# Mutating a nanobody against a Schaedlerella helix-turn-helix protein

Our target was a helix-turn-helix domain-containing protein from Schaedlerella.

Target sequence: MQALIRKAEMDYCRSVRTLSRTNSRNTLVKRCKNMVYQQLHSRITSKDLAEQLEVSQSYLSRLFVREEGMKLTNYIAHVKIEAAKKKLLYTRDSYEEIAYALGFSTQSHFGQVFKKYAGMTPGQYQKLYRN

Starting nanobody, numbered sequentially along the chain: QVQLQESGGGLVQAGGSLRLSCAASGHSYDLFAVGWFRQAPGKEREFVGAISLFDSKTSYADSVKDRFTISRDNAKNTVYLEMNNLKPEDTAVYYCAAATTSPPTYSPASPYNYWGQGTQVTVSS

Predicted starting complex, target first:
């Protein structure tokens, strides 16, 4: 069971990647973005991503800003919050369940991050857009 | 915090082209989206188009959809509005605006937090 799930996740990540043999700096940022999607269920830090990519945290952070125009920390938050939006609209999960599924330690912290990056609370979002 | 500066406005003949730039400075790394708006004399400000800095997806008002293109240069922290086949009706002050949050799905207007001072575009017949 778990081996099949990991294989499906690996196959998905392979299929989402648009390239693997372009500029090595460009590839590094794309690998970083793929790893963020792969690790949505956990607390993700730029330090952990840099370690996995075998580069310094400061190098990864500067490169990501230059290539993407956005801080890596903000990118991670937006990926998680976009996933949260889908769960709010298309599942019956509680806010606590969504928070833990996306690697937040508390529902309160999830709510704060959601409001910061979506501009409204999870409850407000659900009221406006669930139909 | 974030400053936006438009440039590239001017006078152009109908059928012509013009490219506007919106340069962001300050805490621009916190931005989610950049939008373009315009206001003709005596009219309300209207949405022209926007680009998400998260995934580069663009959206446009119906009146400009096949004529205007939004693009960006992340290294220069600049967003462009390329306007083609310009009409006298496109005459307006053009503003760029930026948002730190993702736009709501049911509203075409995003909560834009930062605004430039505007650049005049005049299309003569």
């Amino acid at each position: 069971m778990q081996a099949l799930i990991r294989k499906a996740e690996m196959d998905y990540c392979r299929s989402v990647r648009t390239l693997s043999r372009t500029n090595s700096r460009n590839t590094l940022v794309k690998r970083c973005k793929n790893m963020v999607y792969q690790q949505l269920h956990s607390r993700i830090t730029s330090k952990d991503l840099a370690e996995q990519l075998e580069v310094s945290q400061s190098y990864l952070s500067r490169l990501f800003v230059r290539e993407e125009g956005m801080k890596l920390t903000n990118y991670i938050a937006h990926v998680k919050i976009e996933a949260a939006k889908k769960k709010l609209l298309y599942t019956r999960d509680s806010y606590e369940e969504i928070a833990y599924a996306l690697g937040f330690s508390t529902q309160s912290h999830f709510g704060q991050v959601f409001k910061k990056y979506a501009g409204m609370t999870p409850g407000q979002y659900q009221k406006l857009y669930r139909n | 915090q974030v400053q936006l500066q438009e440039s590239g406005g001017g006078l152009v003949q109908a059928g012509g082209s013009l490219r506007l730039s919106c340069a962001a400075s300050g805490h621009s790394y916190d931005l989610f989206a950049v939008g373009w708006f315009r206001q003709a004399p005596g009219k309300e400000r209207e949405f022209v188009g926007a680009i998400s800095l998260f995934d580069s997806k663009t959206s446009y008002a119906d009146s400009v959809k096949d004529r205007f293109t939004i693009s960006r240069d992340n290294a220069k922290n600049t967003v462009y509005l390329e306007m083609n086949n310009l009409k006298p009706e496109d005459t307006a002050v053009y503003y760029c605006a930026a948002a730190t949050t993702s736009p709501p799905t049911y509203s075409p207007a995003s909560p834009y937090n930062y605004w430039g001072q505007g650049t005049q575009v005049t299309v003569s017949s």

All the structures and binding effects that follow were predicted by computation, and none was measured.

## D30Y, F54N and S102V

The first candidate changed a residue in each binding loop. In CDR1, D30 formed a salt bridge with target K71 and a hydrogen bond with target N74. In CDR2, F54 lay against target Y75, H78, V79 and E82. In CDR3, S102 hydrogen-bonded to target K85 and paired backbone to backbone with target Y117.

What this variant did to predicted binding was reduce it sharply, so the starting design remained our template, the best design so far. The model could not place the variant reliably. Losing a charge, a ring and a hydroxyl together offered several plausible causes, which we could not separate.

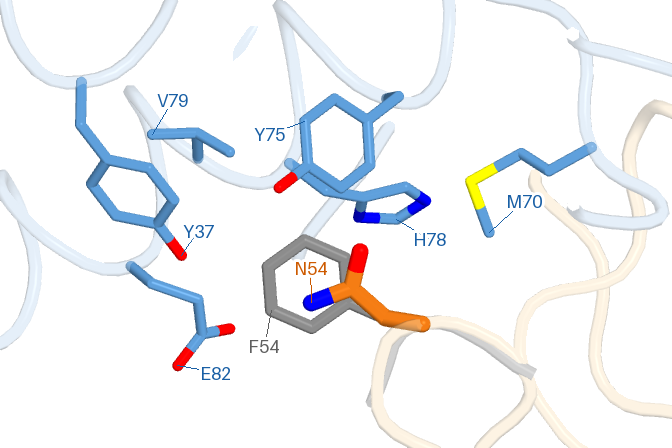
F54N laid onto the template's pose, with the old side chain gray, the new one orange, and target residues including Y75, H78, V79 and E82 blue. Throughout, dashed lines are the polar contacts of just the one model drawn; the text goes by what most predictions agree on, which may be fewer bonds.

## L31S

Next came L31S, at a CDR1 leucine that only grazed target M70.

Here the mutation lowered predicted binding steeply, leaving no dependable pose. So faint a contact hardly explained that. Perhaps the leucine supported the loop's shape in a way that a small, polar serine could not.

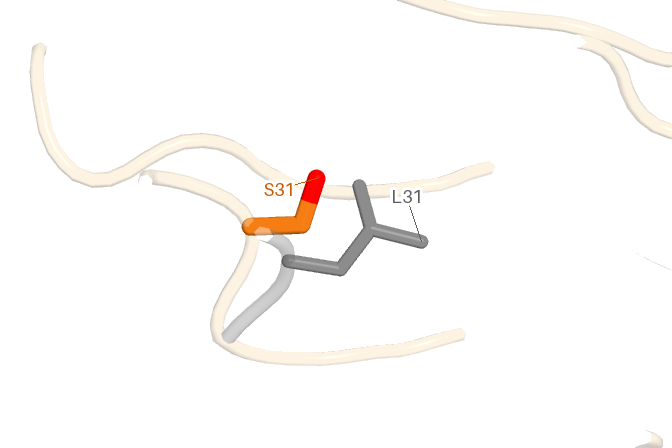
L31S laid onto the template's pose, with no target residue near enough to draw.

## F32L

One step along CDR1, F32 rested on H78, in a target helix. F32L replaced its ring with a branched aliphatic chain.

Against the target, the F32L form was predicted to perform worse than the template. The leucine settled on target Y117 instead. Binder D30 and F54 gained packing on target K71 and M70, respectively, but S102 lost its bonds to target K85 and Y117, and P104 left target Y129. The ring may therefore have helped seat the nanobody so that CDR3 could reach its partners.

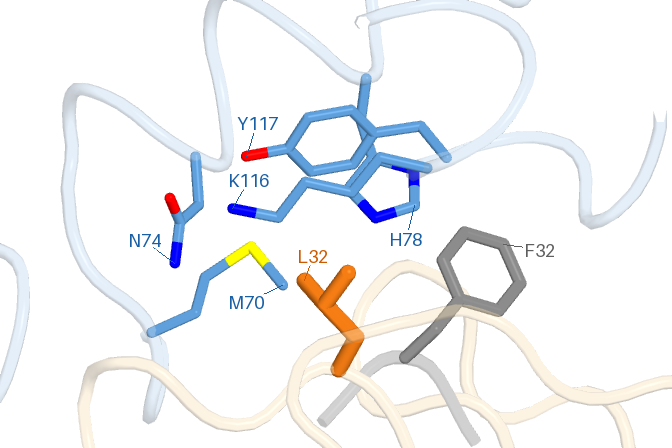
F32L among target M70, N74, H78, K116 and Y117.

## Y29V and D30Y

This candidate mutated CDR1 neighbors. Y29 packed against target V65 and K71, and its backbone hydrogen-bonded to target K71 and N74. D30 supplied the salt bridge to that lysine and a bond to that asparagine.

The computed outcome for engagement of the target was a large loss, and no trustworthy pose emerged. Valine offers less surface than tyrosine, and tyrosine lacks aspartate's charge, so either mutation could have been responsible.

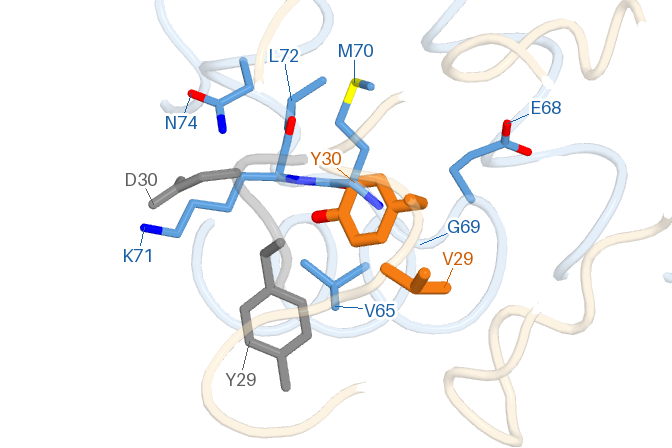
Y29V and D30Y laid onto the template's pose, near target V65, K71 and N74.

## Y29E, T101V and P104I

Now Y29, the ring on target V65 and K71, became glutamate. In CDR3, valine replaced T101, which lay along target Y117, A118 and G119, and isoleucine replaced P104, which leaned on target Y129.

Against the template, this candidate likely lost on binding, by a wide predicted margin. Its placement was uncertain. A charge beside the target's valine might have been costly, as might a CDR3 without that rigid proline.

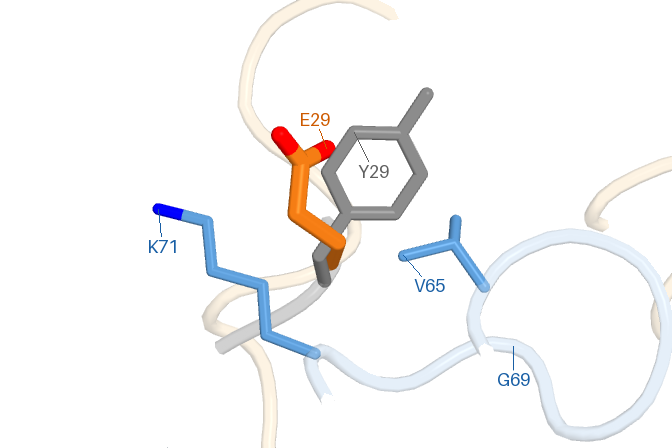
Y29E beside target V65, G69 and K71.

## F32V

Back in CDR1, F32V put a small, branched side chain where the ring had met target H78.

What the F32V variant did to modelled binding, relative to the template, was reduce it severely. Leucine had still given a defined complex, but valine did not. That suggested that, with the ring gone, a shorter side chain filled the space even less well.

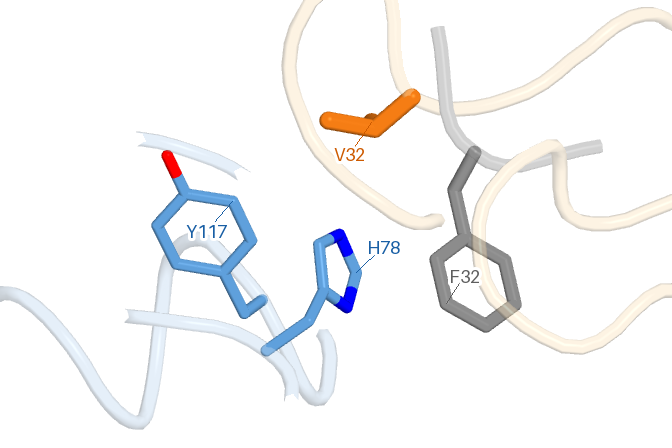
F32V with target H78 and Y117.

## F54V, T100I and S102A

F54V shrank the ring covering target Y75, H78, V79 and E82. T100I altered a CDR3 residue that just brushed target H78 and K116. S102A took the hydroxyl from the serine bonded to target K85 and Y117.

Here the combination lowered predicted binding greatly, and the model found no convincing arrangement. Lost packing and a lost hydrogen bond were reasonable suspects, though neither was isolated.

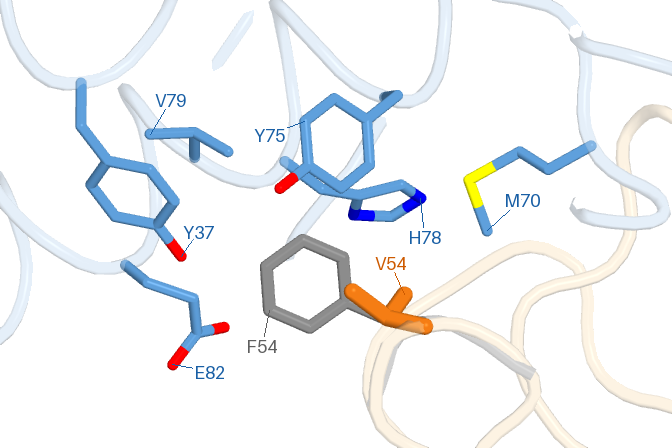
F54V laid onto the template's pose, facing target Y75, H78, V79 and E82.

## S102R, P104R and Y106N

These mutations all fell in CDR3. Arginines replaced S102, the partner of target K85 and Y117, and P104, which sat on target Y129. Y106, which became asparagine, had no lasting target contact.

This form was predicted to perform far worse than the template, with its pose unresolved. Added positive charge near target K85 may have been unfavorable, but so may the added bulk or a reshaped loop.

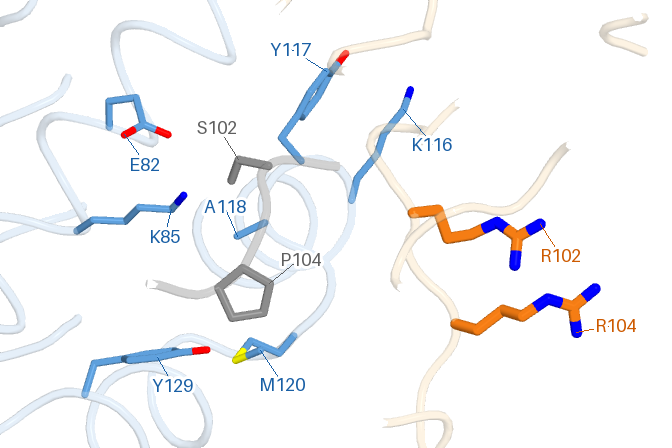
S102R and P104R laid onto the template's pose, near target E82, K85, Y117 and Y129.

## S102M

What about S102 by itself? S102M exchanged the serine bonded to target K85 and Y117 for a longer, nonpolar side chain.

The predicted outcome for engagement of the target was a heavy loss. There was no reliable complex to inspect, but this time a single mutation was responsible. The site seemed to need serine's small size, its hydroxyl, or both.

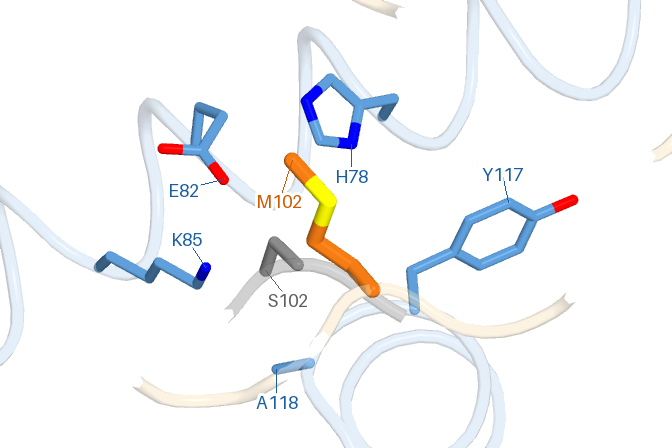
S102M among target H78, E82, K85, Y117 and A118.

## F32Y and S110G

F32Y added a hydroxyl to the ring on target H78, while S110G trimmed a CDR3 residue with no regular partner on the target.

Against the template, this pair likely won on predicted binding, and it became the new template. Y32 stayed on target H78, and G110 made no stable contact. Elsewhere, S102 gained a hydrogen bond to the backbone of target Y117, and F54 lost its packing on target E82. Keeping a ring probably preserved what leucine and valine had disturbed, but the gain could have come from either mutation.

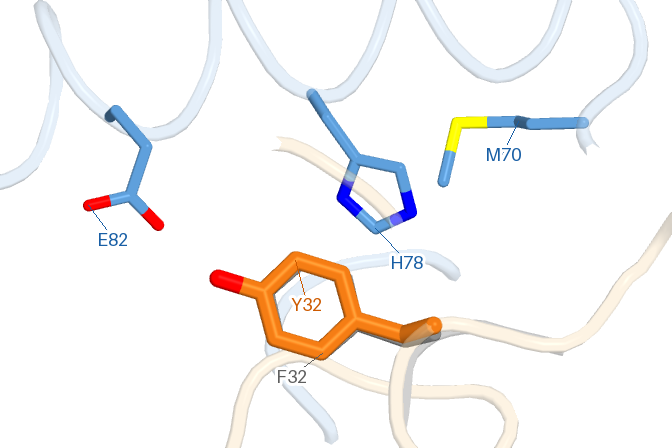
F32Y with target M70, H78 and E82.

## S28A, L53F and N113Q

The next mutations were peripheral. S28 in CDR1 skimmed target G69, L53 in CDR2 skimmed target E68 and M70, and N113 in CDR3 had no persistent contact.

What this variant did to computed binding was improve it, and all three mutations were carried forward. A28 still only brushed target G69, F53 lightly met target E68, G69 and M70, and Q113 stayed unengaged. The binder's framework N74 even lost a hydrogen bond to the backbone of target E68. The contacts did not explain the gain.

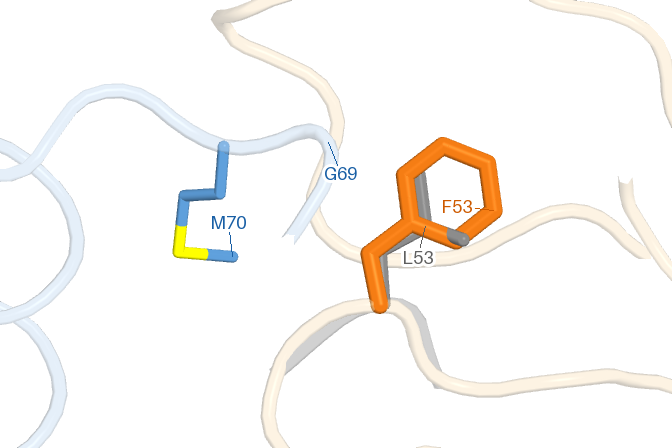
L53F beside target G69 and M70.

## T58I

T58I replaced a CDR2 threonine, which made no consistent contact with the target, with the more hydrophobic isoleucine.

Here the mutation raised predicted binding, and it joined the template. I58 did not engage the target either. However, F53 now packed on target M70, binder N74 hydrogen-bonded to the backbone of target R66, and the P104 backbone bonded to target Y125. The effect was presumably indirect, perhaps through a change in how CDR2 was supported.

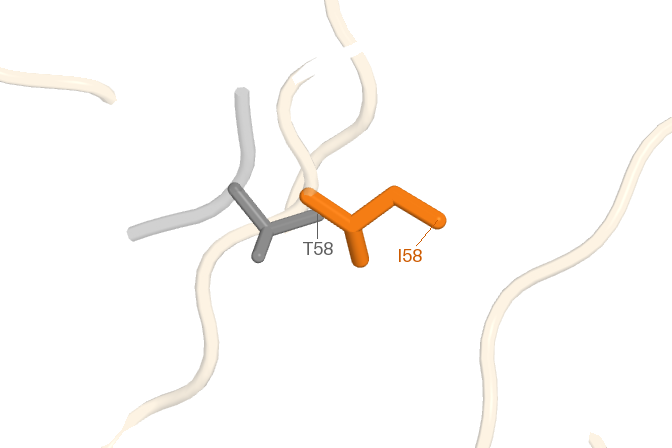
T58I, with no target residue close enough to show.

## T101S and P103Y

In CDR3, T101S removed a methyl group from the residue lying along target Y117, A118 and G119. P103Y replaced a proline whose backbone hydrogen-bonded to target K85.

In the model, this form performed worse than the template. S101 kept only target Y117, and Y103 lay on target M120 without the bond to K85. P104 also lost its bond to target Y125, and T105 came off target Y129. The new ring contact apparently could not repay the losses along the loop, whichever mutation caused them.

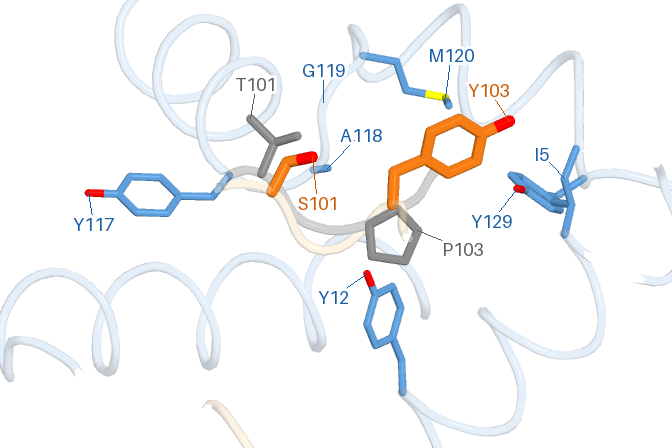
T101S and P103Y, with the old binder laid onto the new pose, near target Y117, A118, G119, M120 and Y129.

## Y29F

Y29F removed the hydroxyl from the CDR1 tyrosine that packed on target V65 and K71.

The predicted outcome for engagement of the target was a large loss, with no credible pose. The contacts did not account for this, since Y29 had bonded to target K71 and N74 through its backbone, which phenylalanine shares. The hydroxyl may have helped organize the binder's own loop.

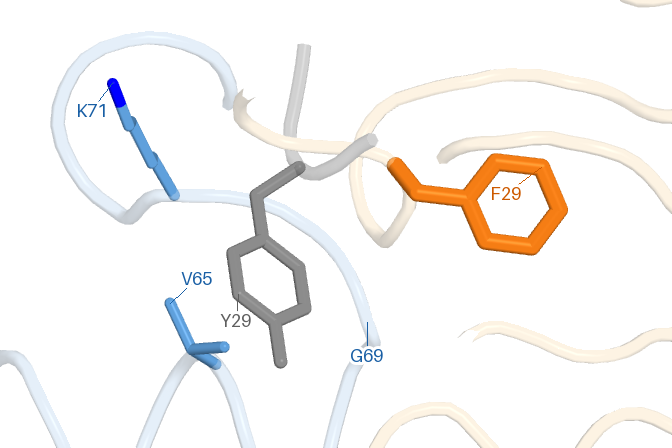
Y29F laid onto the template's pose, beside target V65, G69 and K71.

## Y32L, T101Y and T105Q

This candidate took the ring from Y32, on target H78, and gave one to T101, on target Y117, A118 and G119. T105, on target Y129, became glutamine.

Against the template, it was expected to lose heavily on binding. L32 touched target H78 and Y117, Y101 kept the threonine's partners, and Q105 let go of target Y129. In the framework, binder R72 gained contact with target G69, and binder N74 traded its bond to target R66 for packing on E68. Meanwhile F53 left target M70, and S102 lost a bond to target E82. The binder seemed to have shifted, echoing F32L, although we could not blame the leucine alone.

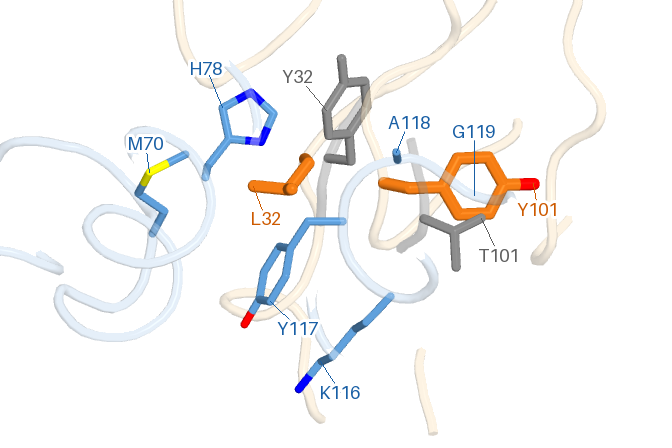
T101Y and Y32L, with the old binder laid onto the new pose, near target H78, Y117, A118 and G119.

## S102W

In the current template, S102 hydrogen-bonded to target E82, K85 and the backbone of Y117. S102W put an indole ring there.

What this did to predicted binding was reduce it drastically, and the pose became uncertain. As with methionine, a large side chain probably could neither fit this polar spot nor replace the hydroxyl's bonds.

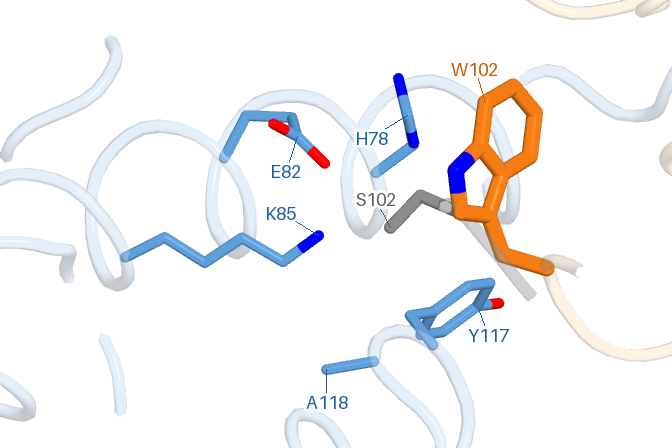
S102W among target H78, E82, K85, Y117 and A118.

## D30N, F54I and S56W

D30N neutralized the partner of target K71 and N74. F54I removed the ring lying on target Y75, H78, V79 and E82, and S56W enlarged a CDR2 residue that scarcely reached target E68.

Here the mutations lowered modelled binding steeply, giving no well-defined complex. Losing the salt bridge, losing the ring or crowding the interface could each have contributed.

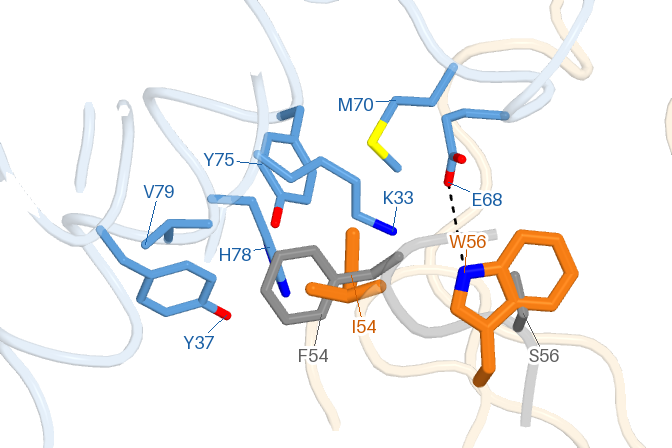
F54I and S56W near target Y37, E68, M70, Y75, H78 and V79.

## What this target wanted from a binder

The best design was the template reached with T58I, carrying S28A, F32Y, L53F, T58I, S110G and N113Q. It was predicted to bind far better than the start, with a confidently modelled interface.

Final sequence: QVQLQESGGGLVQAGGSLRLSCAASGHAYDLYAVGWFRQAPGKEREFVGAISFFDSKISYADSVKDRFTISRDNAKNTVYLEMNNLKPEDTAVYYCAAATTSPPTYSPAGPYQYWGQGTQVTVSS

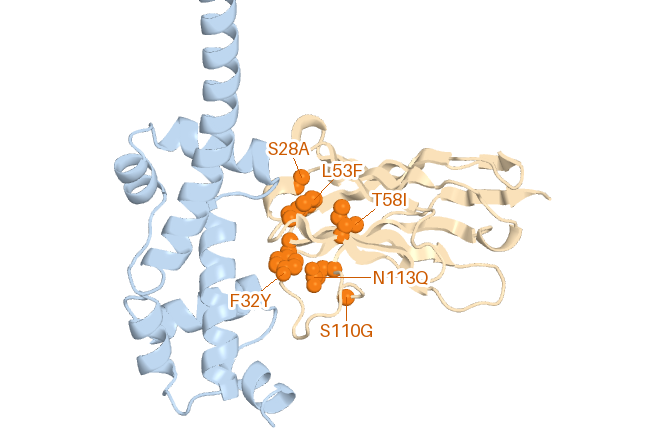
The whole final complex, with the target pale blue, the binder pale orange and the side chains that differ from the start as orange spheres.

So what did the predictions favor? In CDR1, they favored tyrosine at 29, hydroxyl included, against target V65 and K71, leucine at 31, and an aromatic ring at 32 on target H78. The best design also kept the acidic D30 on target K71 and the aromatic F54 across target Y75, H78, V79 and E82, though these were only ever mutated alongside other residues. Beside F54, the ring of F53 covered target M70.

In CDR3, they favored a small, hydrogen-bonding serine at 102, between target E82, K85 and Y117. Around it, compact threonines at 101 and 105 and prolines at 103 and 104 followed the target's surface from Y117 and K85 to Y125 and Y129.

The predictions argued against aliphatic residues at 32, bulk at 102, and assuming that a conservative swap or a faintly contacting residue was safe to change. Every computed gain kept the chemistry of the central contacts and included a mutation at the rim of the interface or beyond it.